# Fitting a minibinder to a LuxR family regulator

The target is a LuxR family transcriptional regulator from Symbiopectobacterium, or possibly one domain of it. The site combines an exposed beta strand with the helices and loops around it. A 94-residue minibinder lays one of its own strands alongside the target's and rests a helix on the neighboring surface.

Target sequence: MVDVVANSKYNYMGGGFVFVDFSLANIKIFTNARWLDYPTRSGLRLILVSDKLMEPLAAYWKVRDDRIFSVLYTSDGYENILKSIDKIYLRKMNATRVRGRMTEKEVSVLFLVLDGCSLKEIAGELQIGSKRLYNIKYSIERKLGVRLFHAFQF

Starting binder: SIEEEVKEILENAKKMFEEFAEFLEEINGGEKFELEMEFKEKKIGNIDIYILKARIKNEDKEYVLTLRIRVKDGKDIEIDIFLNTYPLKKKKKN

A model of the two together, with the target as the first chain:
């Protein structure tokens, strides 16, 4: 997807952006609080190129940081993505998919899972009961469409 | 001048790419990655294009950072930055 954006002839309309491969495979980058420190040094606003599974996390970041200008959705198909790119270069935001946006609590749990913490360690770290943690874990899994301890093995 | 501005952008991007490579090593438990940079320029009509690409890789994944500078009619500068990841299989750009 990012390669298609890079080769699009429609992006000659002045000013540029940082296009970020916001895919599930890269999730460790985007759950580290410092990730935004690097692409924002250019002074350019960011475009998150999100796969379907990452849409809830893309929504979380889009709401938190106004340096993120828009989100592109790889699930939209080629023609719709090209139209969205045209809008971006005309400095028009695409509508952000906010359904299932991750909450602060859910992102905190997700970050600890990605750091390799067990459910017991997470419960202790966040000082929450196991039943509450299970409900948070279930909510994350429903939103991302994956099982946390199965999907993030490297 | 435009030439000086392009040079400054390239140097700042090179530094940013190097620092991002260090960040990637940090979040991967200090694992060392190889960093290779390449620079290309080309002209398409009235547009001069400068491309700086950093490949940051280990045995099983590669991150590719690309800076593209487009200068239209020798005066209008547009900058784009691209971050791609190729875990397991690499794809070469043409």
């Amino acid at each position: 997807m990012v390669d298609v954006v890079a080769n699009s002839k429609y992006n000659y309309m002045g000013g540029g952006f940082v296009f970020v491969d916001f895919s599930l495979a890269n999730i460790k980058i985007f759950t580290n609080a410092r990730w935004l420190d690097y692409p924002t040094r250019s002074g350019l606003r960011l475009i998150l190129v999100s796969d379907k599974l990452m849409e809830p996390l893309a929504a979380y970041w889009k709401v938190r940081d106004d340096r993120i200008f828009s989100v592109l959705y790889t699930s939209d198909g080629y023609e719709n993505i090209l139209k969205s790119i045209d809008k971006i270069y005309l400095r028009k935001m695409n509508a952000t998919r906010v359904r299932g946006r991750m909450t602060e609590k859910e992102v905190s749990v997700l970050f600890l899972v990605l750091d390799g913490c067990s459910l017991k360690e997470i419960a202790g770290e966040l000082q929450i009961g196991s039943k509450r943690l299970y409900n948070i874990k279930y909510s994350i899994e429903r939103k991302l469409g994956v099982r946390l301890f199965h999907a993030f093995q490297f | 001048s435009i030439e000086e501005e392009v040079k400054e952008i390239l140097e700042n991007a090179k530094k940013m790419f190097e620092e991002f490579a260090e960040f990637l090593e940090e979040i991967n438990g200090g694992e060392k990655f190889e960093l290779e940079m390449e620079f290309k320029e080309k002209k398409i009509g009235n547009i001069d294009i400068y491309i700086l690409k950093a490949r940051i890789k280990n045995e099983d994944k590669e991150y590719v950072l690309t800076l593209r500078i487009r200068v239209k009619d020798g005066k209008d500068i547009e900058i784009d930055i691209f971050l791609n990841t190729y875990p397991l299989k690499k794809k070469k750009k043409n």

Every structure and binding effect here is a model's best guess, and none has been measured. Each variant is made from, and compared with, the template, meaning the best design so far. Mutations are always in the binder.

## The middle of the paired strand

Can you tell whether Phe82 to Tyr improves or worsens predicted binding?

Result: It worsens it greatly. The binder's Phe82 sits against target Val2, Val5, Ala6 and Phe19, an entirely nonpolar patch. With Tyr, the model cannot place the binder reliably, so there are no new contacts to read. The added hydroxyl may be costly to bury here.

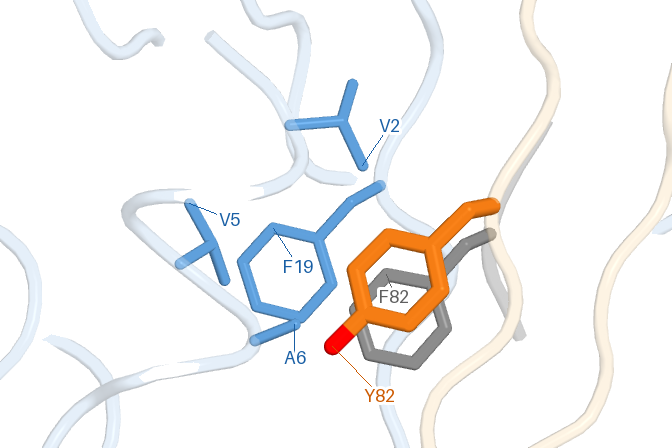
Phe82 to Tyr beside target Val2, Val5, Ala6 and Phe19, with the old side chain in gray, the new one in orange and target residues in blue. In every panel, a dashed line is a polar contact in that particular model; the discussion ignores those that don't recur across predictions.

Would you keep the Ile81 to Val variant or drop it?

Result: Drop it; predicted binding suffers. Like Ile, Val makes backbone hydrogen bonds with target Phe17 and Phe19 and touches target Val18. The only loss is nearby, where the binder's Glu78 leaves target Gly15. Val is a carbon shorter and may fill the space less well, though the contacts say little.

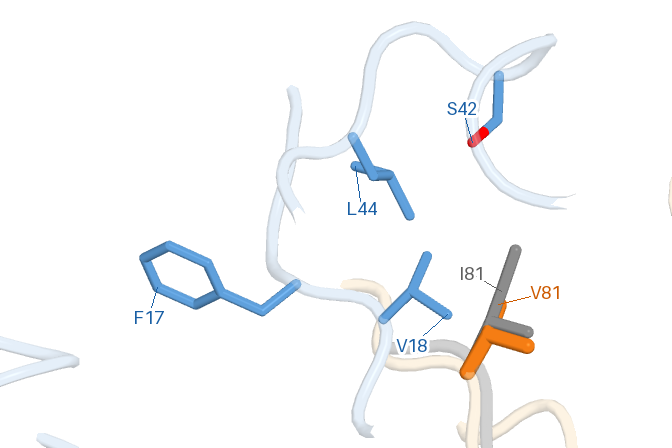
Ile81 to Val near target Phe17, Val18, Ser42 and Leu44.

Does Phe82 to Leu bring stronger predicted binding than the template's?

Result: No, predicted binding weakens. Leu still reaches target Val2, Ala6 and Phe19 but misses Val5. The binder's Ile81 picks up target Leu44, while its Asp80 loses a hydrogen bond to the backbone of target Phe17. Leu is suitably greasy, but it probably covers less of the patch than a ring does.

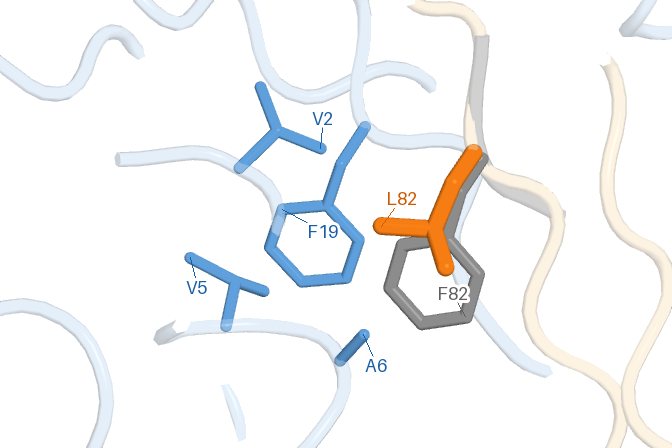
Phe82 to Leu against target Val2, Val5, Ala6 and Phe19.

Is Phe82 to Thr expected to help or hurt binding?

Result: It is expected to hurt badly. No dependable arrangement of the two proteins emerges. Thr is small and partly polar, so it plausibly leaves the patch formed by target Val2, Val5, Ala6 and Phe19 poorly covered.

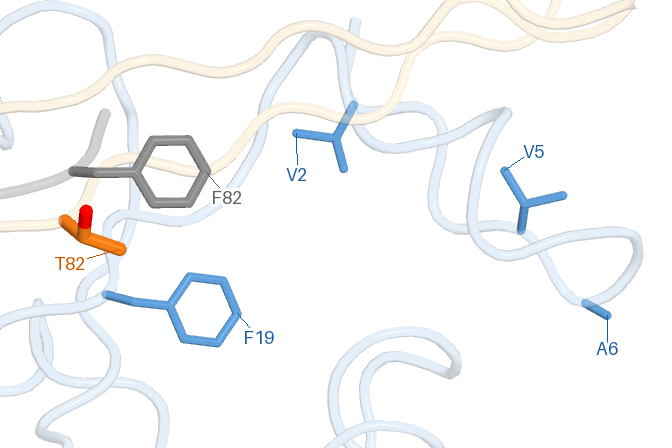
Phe82 to Thr with target Val2, Val5, Ala6 and Phe19.

## Along the sheet and beside the glycine loop

Would you keep Glu78 to Ser or let it go?

Result: Keep it; predicted binding improves, and this variant becomes the template. Glu78 lies against Gly15 in the target's glycine-rich loop, whereas Ser meets target Met13. The binder's Lys72 also reaches Met13, and its Ile81 gains target Leu44. A small, uncharged side chain may let this loop settle more comfortably against the binder.

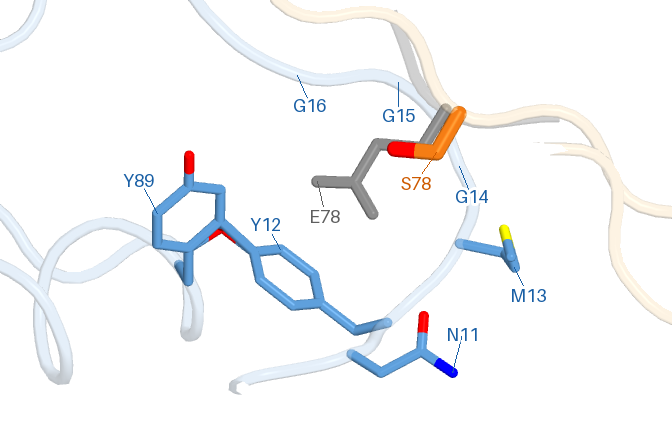
Edit Glu78 to Ser beside the target stretch from Asn11 to Gly16, with target Tyr89.

With Ser78 in place, does Phe82 to Tyr strengthen predicted binding?

Result: No, it weakens it. This time the model does place the binder. Tyr touches target Val5 and Phe19 but gives up Val2 and Ala6, and the binder's Asn84 loses its hydrogen bond to target Asp3. The hydroxyl seems to keep the ring from seating as Phe does.

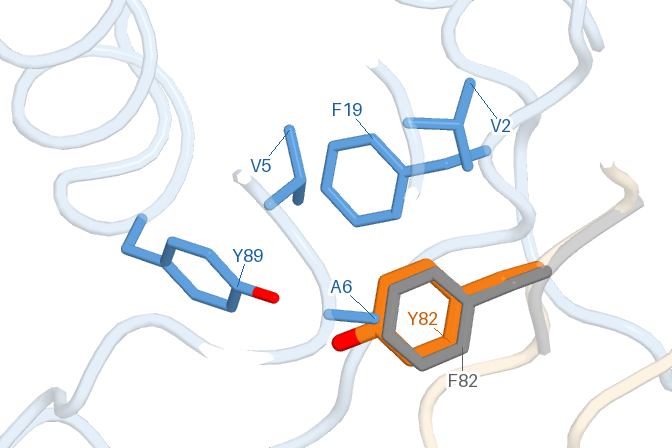
Phe82 to Tyr among target Val2, Val5, Ala6, Phe19 and Tyr89.

Can you tell which way Phe82 to Arg moves predicted binding?

Result: Sharply down. Of the nonpolar patch, Arg retains only target Val5. The binder's Arg68 loses its hydrogen bond to the backbone of target Ala6, and its Lys72 and Ser78 both leave target Met13. A new contact between binder Ile27 and target Asn32 does not make up the difference. A charged group is likely a poor match for this greasy surface.

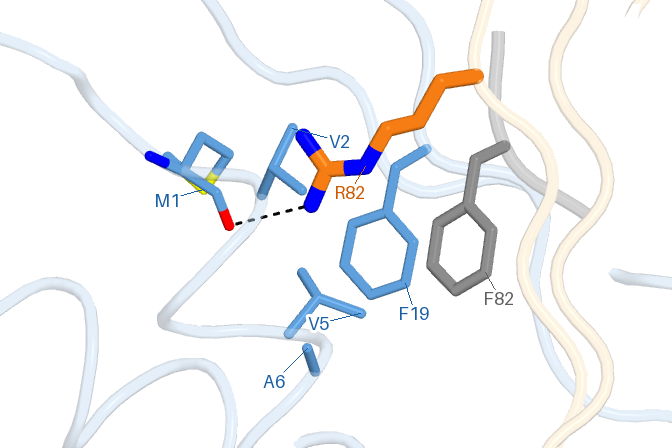
Phe82 to Arg near target Met1, Val2, Val5, Ala6 and Phe19.

Is Ile47 to Met a mutation to keep or to drop?

Result: Either would do; predicted binding hardly shifts, and the template retains Ile. On the binder's second strand, Ile47 only grazes target Asn11. The longer Met reaches target Met13, but the binder's Ile79 loses a backbone hydrogen bond with target Gly16. The gain and loss may offset each other.

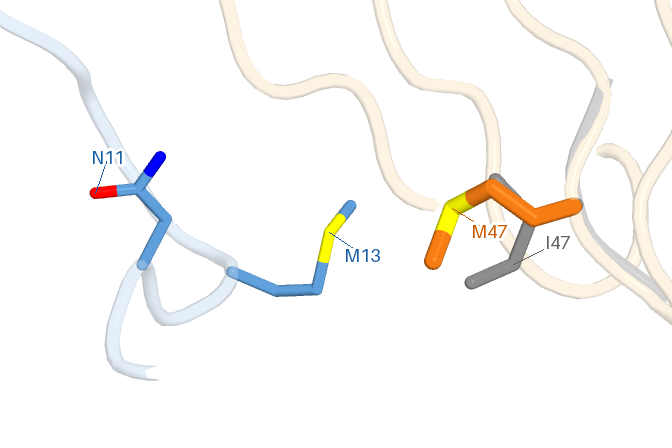
Ile47 to Met near target Asn11 and Met13.

Does Ile81 to Val give stronger predicted binding on the Ser78 template?

Result: No, predicted binding weakens. Ile81 now touches both Val18 and Leu44 of the target. Val preserves the backbone pairing and the Val18 contact but falls short of Leu44. With Val losing on both templates, the extra carbon of Ile appears to be useful.

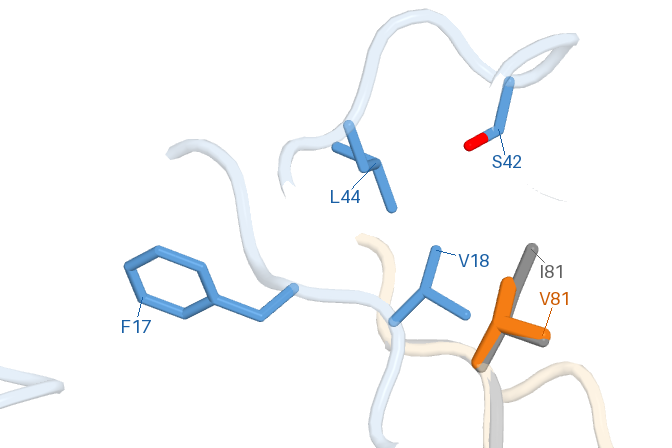
Ile81 to Val with target Phe17, Val18, Ser42 and Leu44.

## The helix facing target Tyr38

Can you tell whether Phe20 to Tyr improves or worsens predicted binding?

Result: It improves it, and Tyr20 joins the template. Both rings lean on target Tyr38 from the binder's first helix. Elsewhere, binder Leu83 gains target Val18 and binder Tyr63 loses target Ile29. The hydroxyl shows no hydrogen bond to the target, so the contacts leave this gain unexplained.

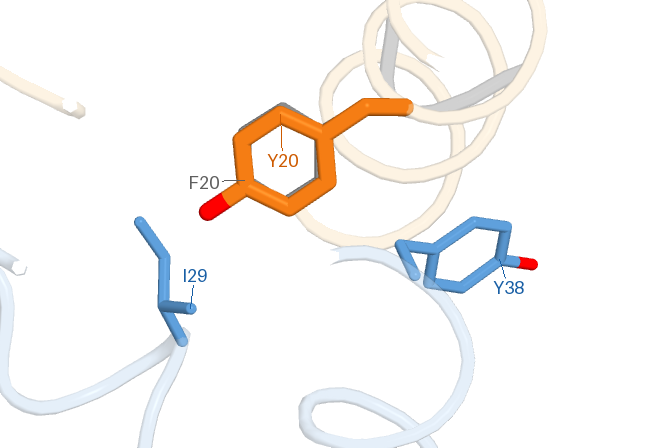
Phe20 to Tyr near target Ile29 and Tyr38.

Would you keep or drop the Met16 to Trp variant?

Result: Drop it; binding is predicted to suffer. The binder's Met16 touches target Tyr38. Trp does too, adding a hydrogen bond to that residue's backbone and contacts with target Pro39 and Arg41. However, the binder's Glu19 loses its contact with Tyr38. The bulky ring may crowd its neighbor, and a richer set of contacts need not mean a better fit.

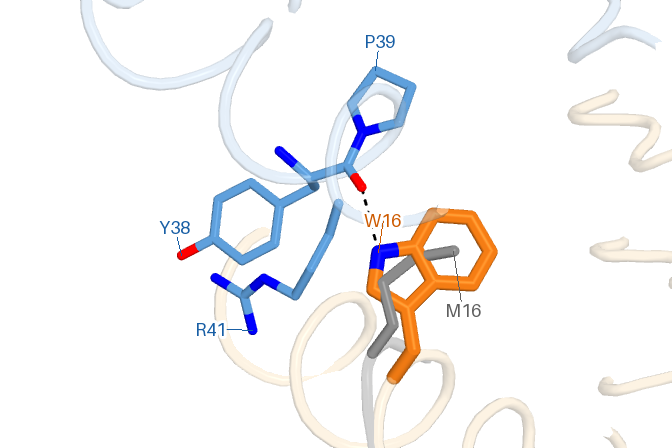
Met16 to Trp beside target Tyr38, Pro39 and Arg41.

## Across the helix, loop and strand

Do Asn28 to Tyr, Asp80 to Asn and Leu83 to Phe together strengthen predicted binding?

Result: Yes, predicted binding is stronger, and all three enter the template. In the loop after the binder's helix, Asn28 has no lasting contact, while Tyr lies against target Lys28 and Ile29. Asn80 trades Asp's hydrogen bonds to target Tyr89 and the Phe17 backbone for contact with target Gly15. Phe83, like Leu, touches target Val18, Val20 and Pro39 and pairs its backbone with target Phe19 and Asp21.

Elsewhere, binder Tyr63 regains target Ile29, binder Arg70 hydrogen bonds to the backbone of target Asn11, and binder Ser78 leaves target Met13. The larger rings may bury more nonpolar surface, but no single mutation can take the credit.

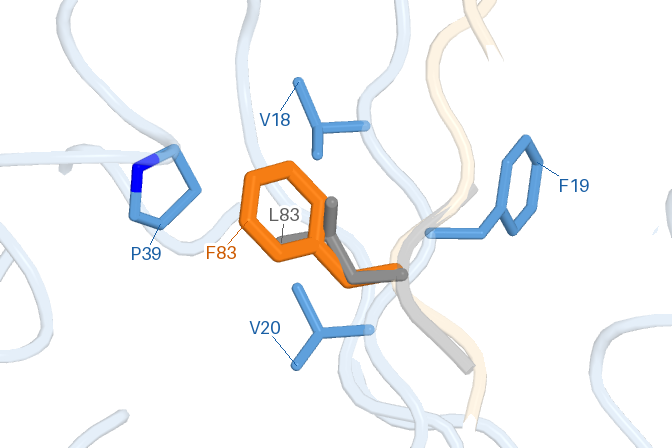
Leu83 to Phe against target Val18, Phe19, Val20 and Pro39.

Is Glu19 to Ser expected to improve or worsen binding?

Result: Neither; it looks neutral in the model, and Glu stays. The binder's Glu19 touches target Tyr38 and forms a salt bridge with target Arg41. Ser holds on to Tyr38 and hydrogen bonds to Arg41 instead, while binder Met16 gains target Pro39. A polar partner for Arg41 seems to be enough, even without a charge.

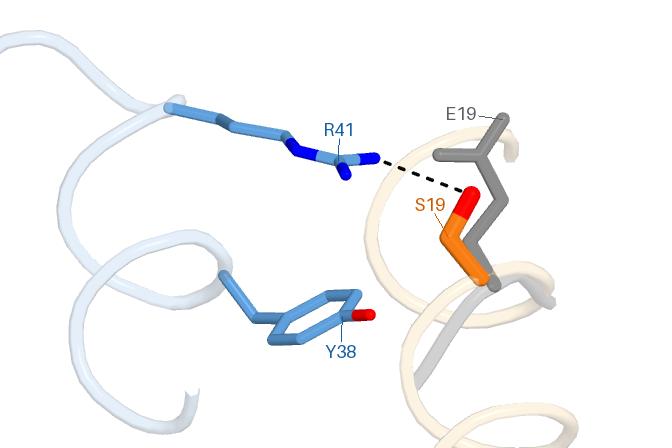
Glu19 to Ser beside target Tyr38 and Arg41.

Would you keep a variant combining Met16 to Leu, Phe82 to Val and Phe83 to Ile?

Result: Drop it; predicted binding falls steeply. Leu16 touches target Arg41 in place of Tyr38. Val82 retains target Val2 but loses Ala6 and Phe19, and Ile83 retains its backbone pairing and target Val18 and Val20 but loses Pro39.

The binder's Lys72 and Ser78 make new contacts around target Asn11 and Tyr12, while its Arg70 and Ile79 lose hydrogen bonds to the target backbone. Shrinking position 82 fits the earlier losses there, though the blame cannot be divided among the mutations.

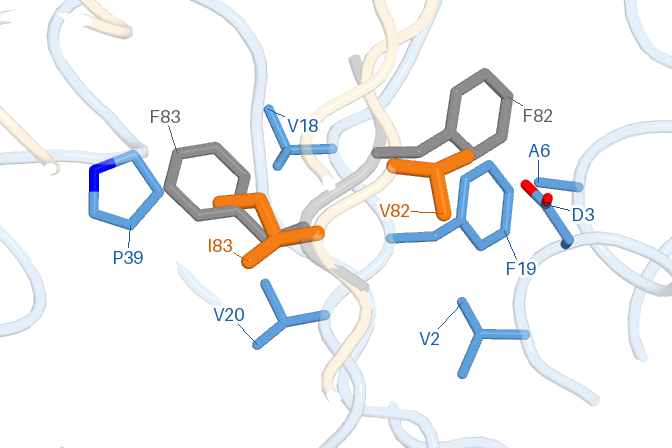
Phe82 to Val and Phe83 to Ile near target Val2, Ala6, Val18, Phe19, Val20 and Pro39.

Does Asn80 to Leu bring stronger predicted binding than the template's?

Result: No; predicted binding roughly matches it, so Asn remains. Leu touches target Tyr89 instead of Gly15. The binder's Ile79 shifts its backbone pairing from target Gly16 to Gly15 and Phe17, and its Arg70 loses the hydrogen bond to the backbone of target Asn11. This region appears able to rearrange around either a polar or a nonpolar side chain.

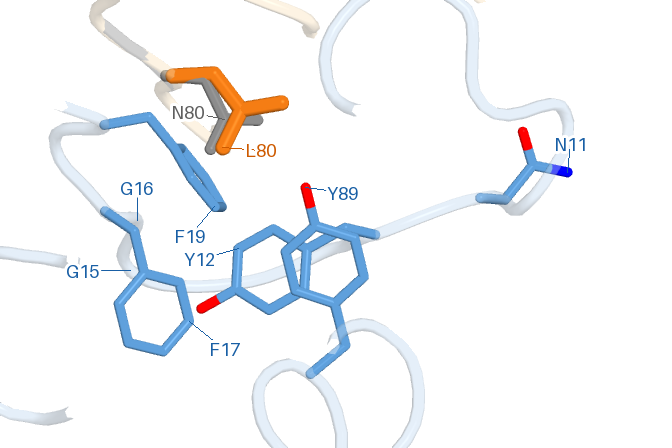
Asn80 to Leu near target Asn11, Tyr12, Gly15, Gly16, Phe17, Phe19 and Tyr89.

Can you tell whether Glu19 to Leu, Ile79 to Leu and Phe83 to Arg together improve or worsen predicted binding?

Result: They worsen it severely, and the model finds no trustworthy placement for the binder. Leu19 cannot offer target Arg41 a polar partner, and Leu79 reshapes a side chain that rests on target Leu44. Arg83 brings a charge to where Phe meets target Val18, Val20 and Pro39. Any of these could contribute.

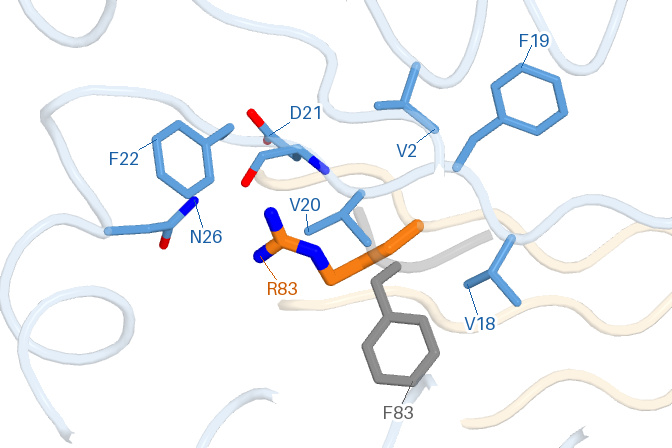
Phe83 to Arg, with the variant laid onto the template's pose, near target Val18, Phe19, Val20, Asp21, Phe22 and Asn26.

## What this target wants from a binder

The best design carries Phe20 to Tyr, Asn28 to Tyr, Glu78 to Ser, Asp80 to Asn and Leu83 to Phe. Its interface is modelled with confidence, and it is predicted to bind far better than the starting design.

Final binder: SIEEEVKEILENAKKMFEEYAEFLEEIYGGEKFELEMEFKEKKIGNIDIYILKARIKNEDKEYVLTLRIRVKDGKDISINIFFNTYPLKKKKKN

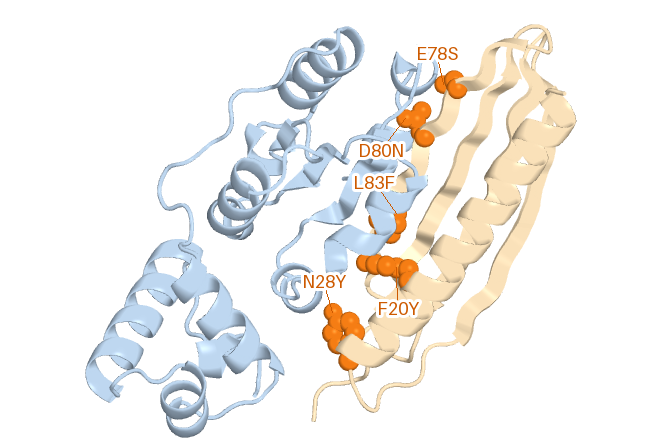
The final complex, with the target in pale blue, the binder in pale orange and side chains that differ from the start as orange spheres.

The predictions favor a binder strand that pairs with the target backbone from Gly16 to Asp21 and covers the nonpolar surfaces on either side. Binder position 82 is the most clearly demanding, with Phe preferred against target Val2, Ala6 and Phe19. Position 81 does better with Ile than Val. Phe at 83 covers target Val18, Val20 and Pro39, although its benefit is seen only in combination. Near the glycine loop, Ser beats Glu at 78, while positions 47 and 80 allow some choice.

On the binder's helix, the predictions favor Tyr20 and Met16 against target Tyr38, with either Glu or Ser at 19 facing target Arg41. The binder's Phe23 lies against target Asn32, Arg34, Trp35 and Tyr38, and its Glu26 forms a salt bridge with target Arg34, though neither is varied here. Binder Tyr28, also gained in combination, extends the contact to target Lys28 and Ile29.

The changes the predictions advise against are a smaller, hydroxyl-bearing or charged side chain at 82, a shorter one at 81, the bulk of Trp at 16 and, more tentatively, a charge at 83.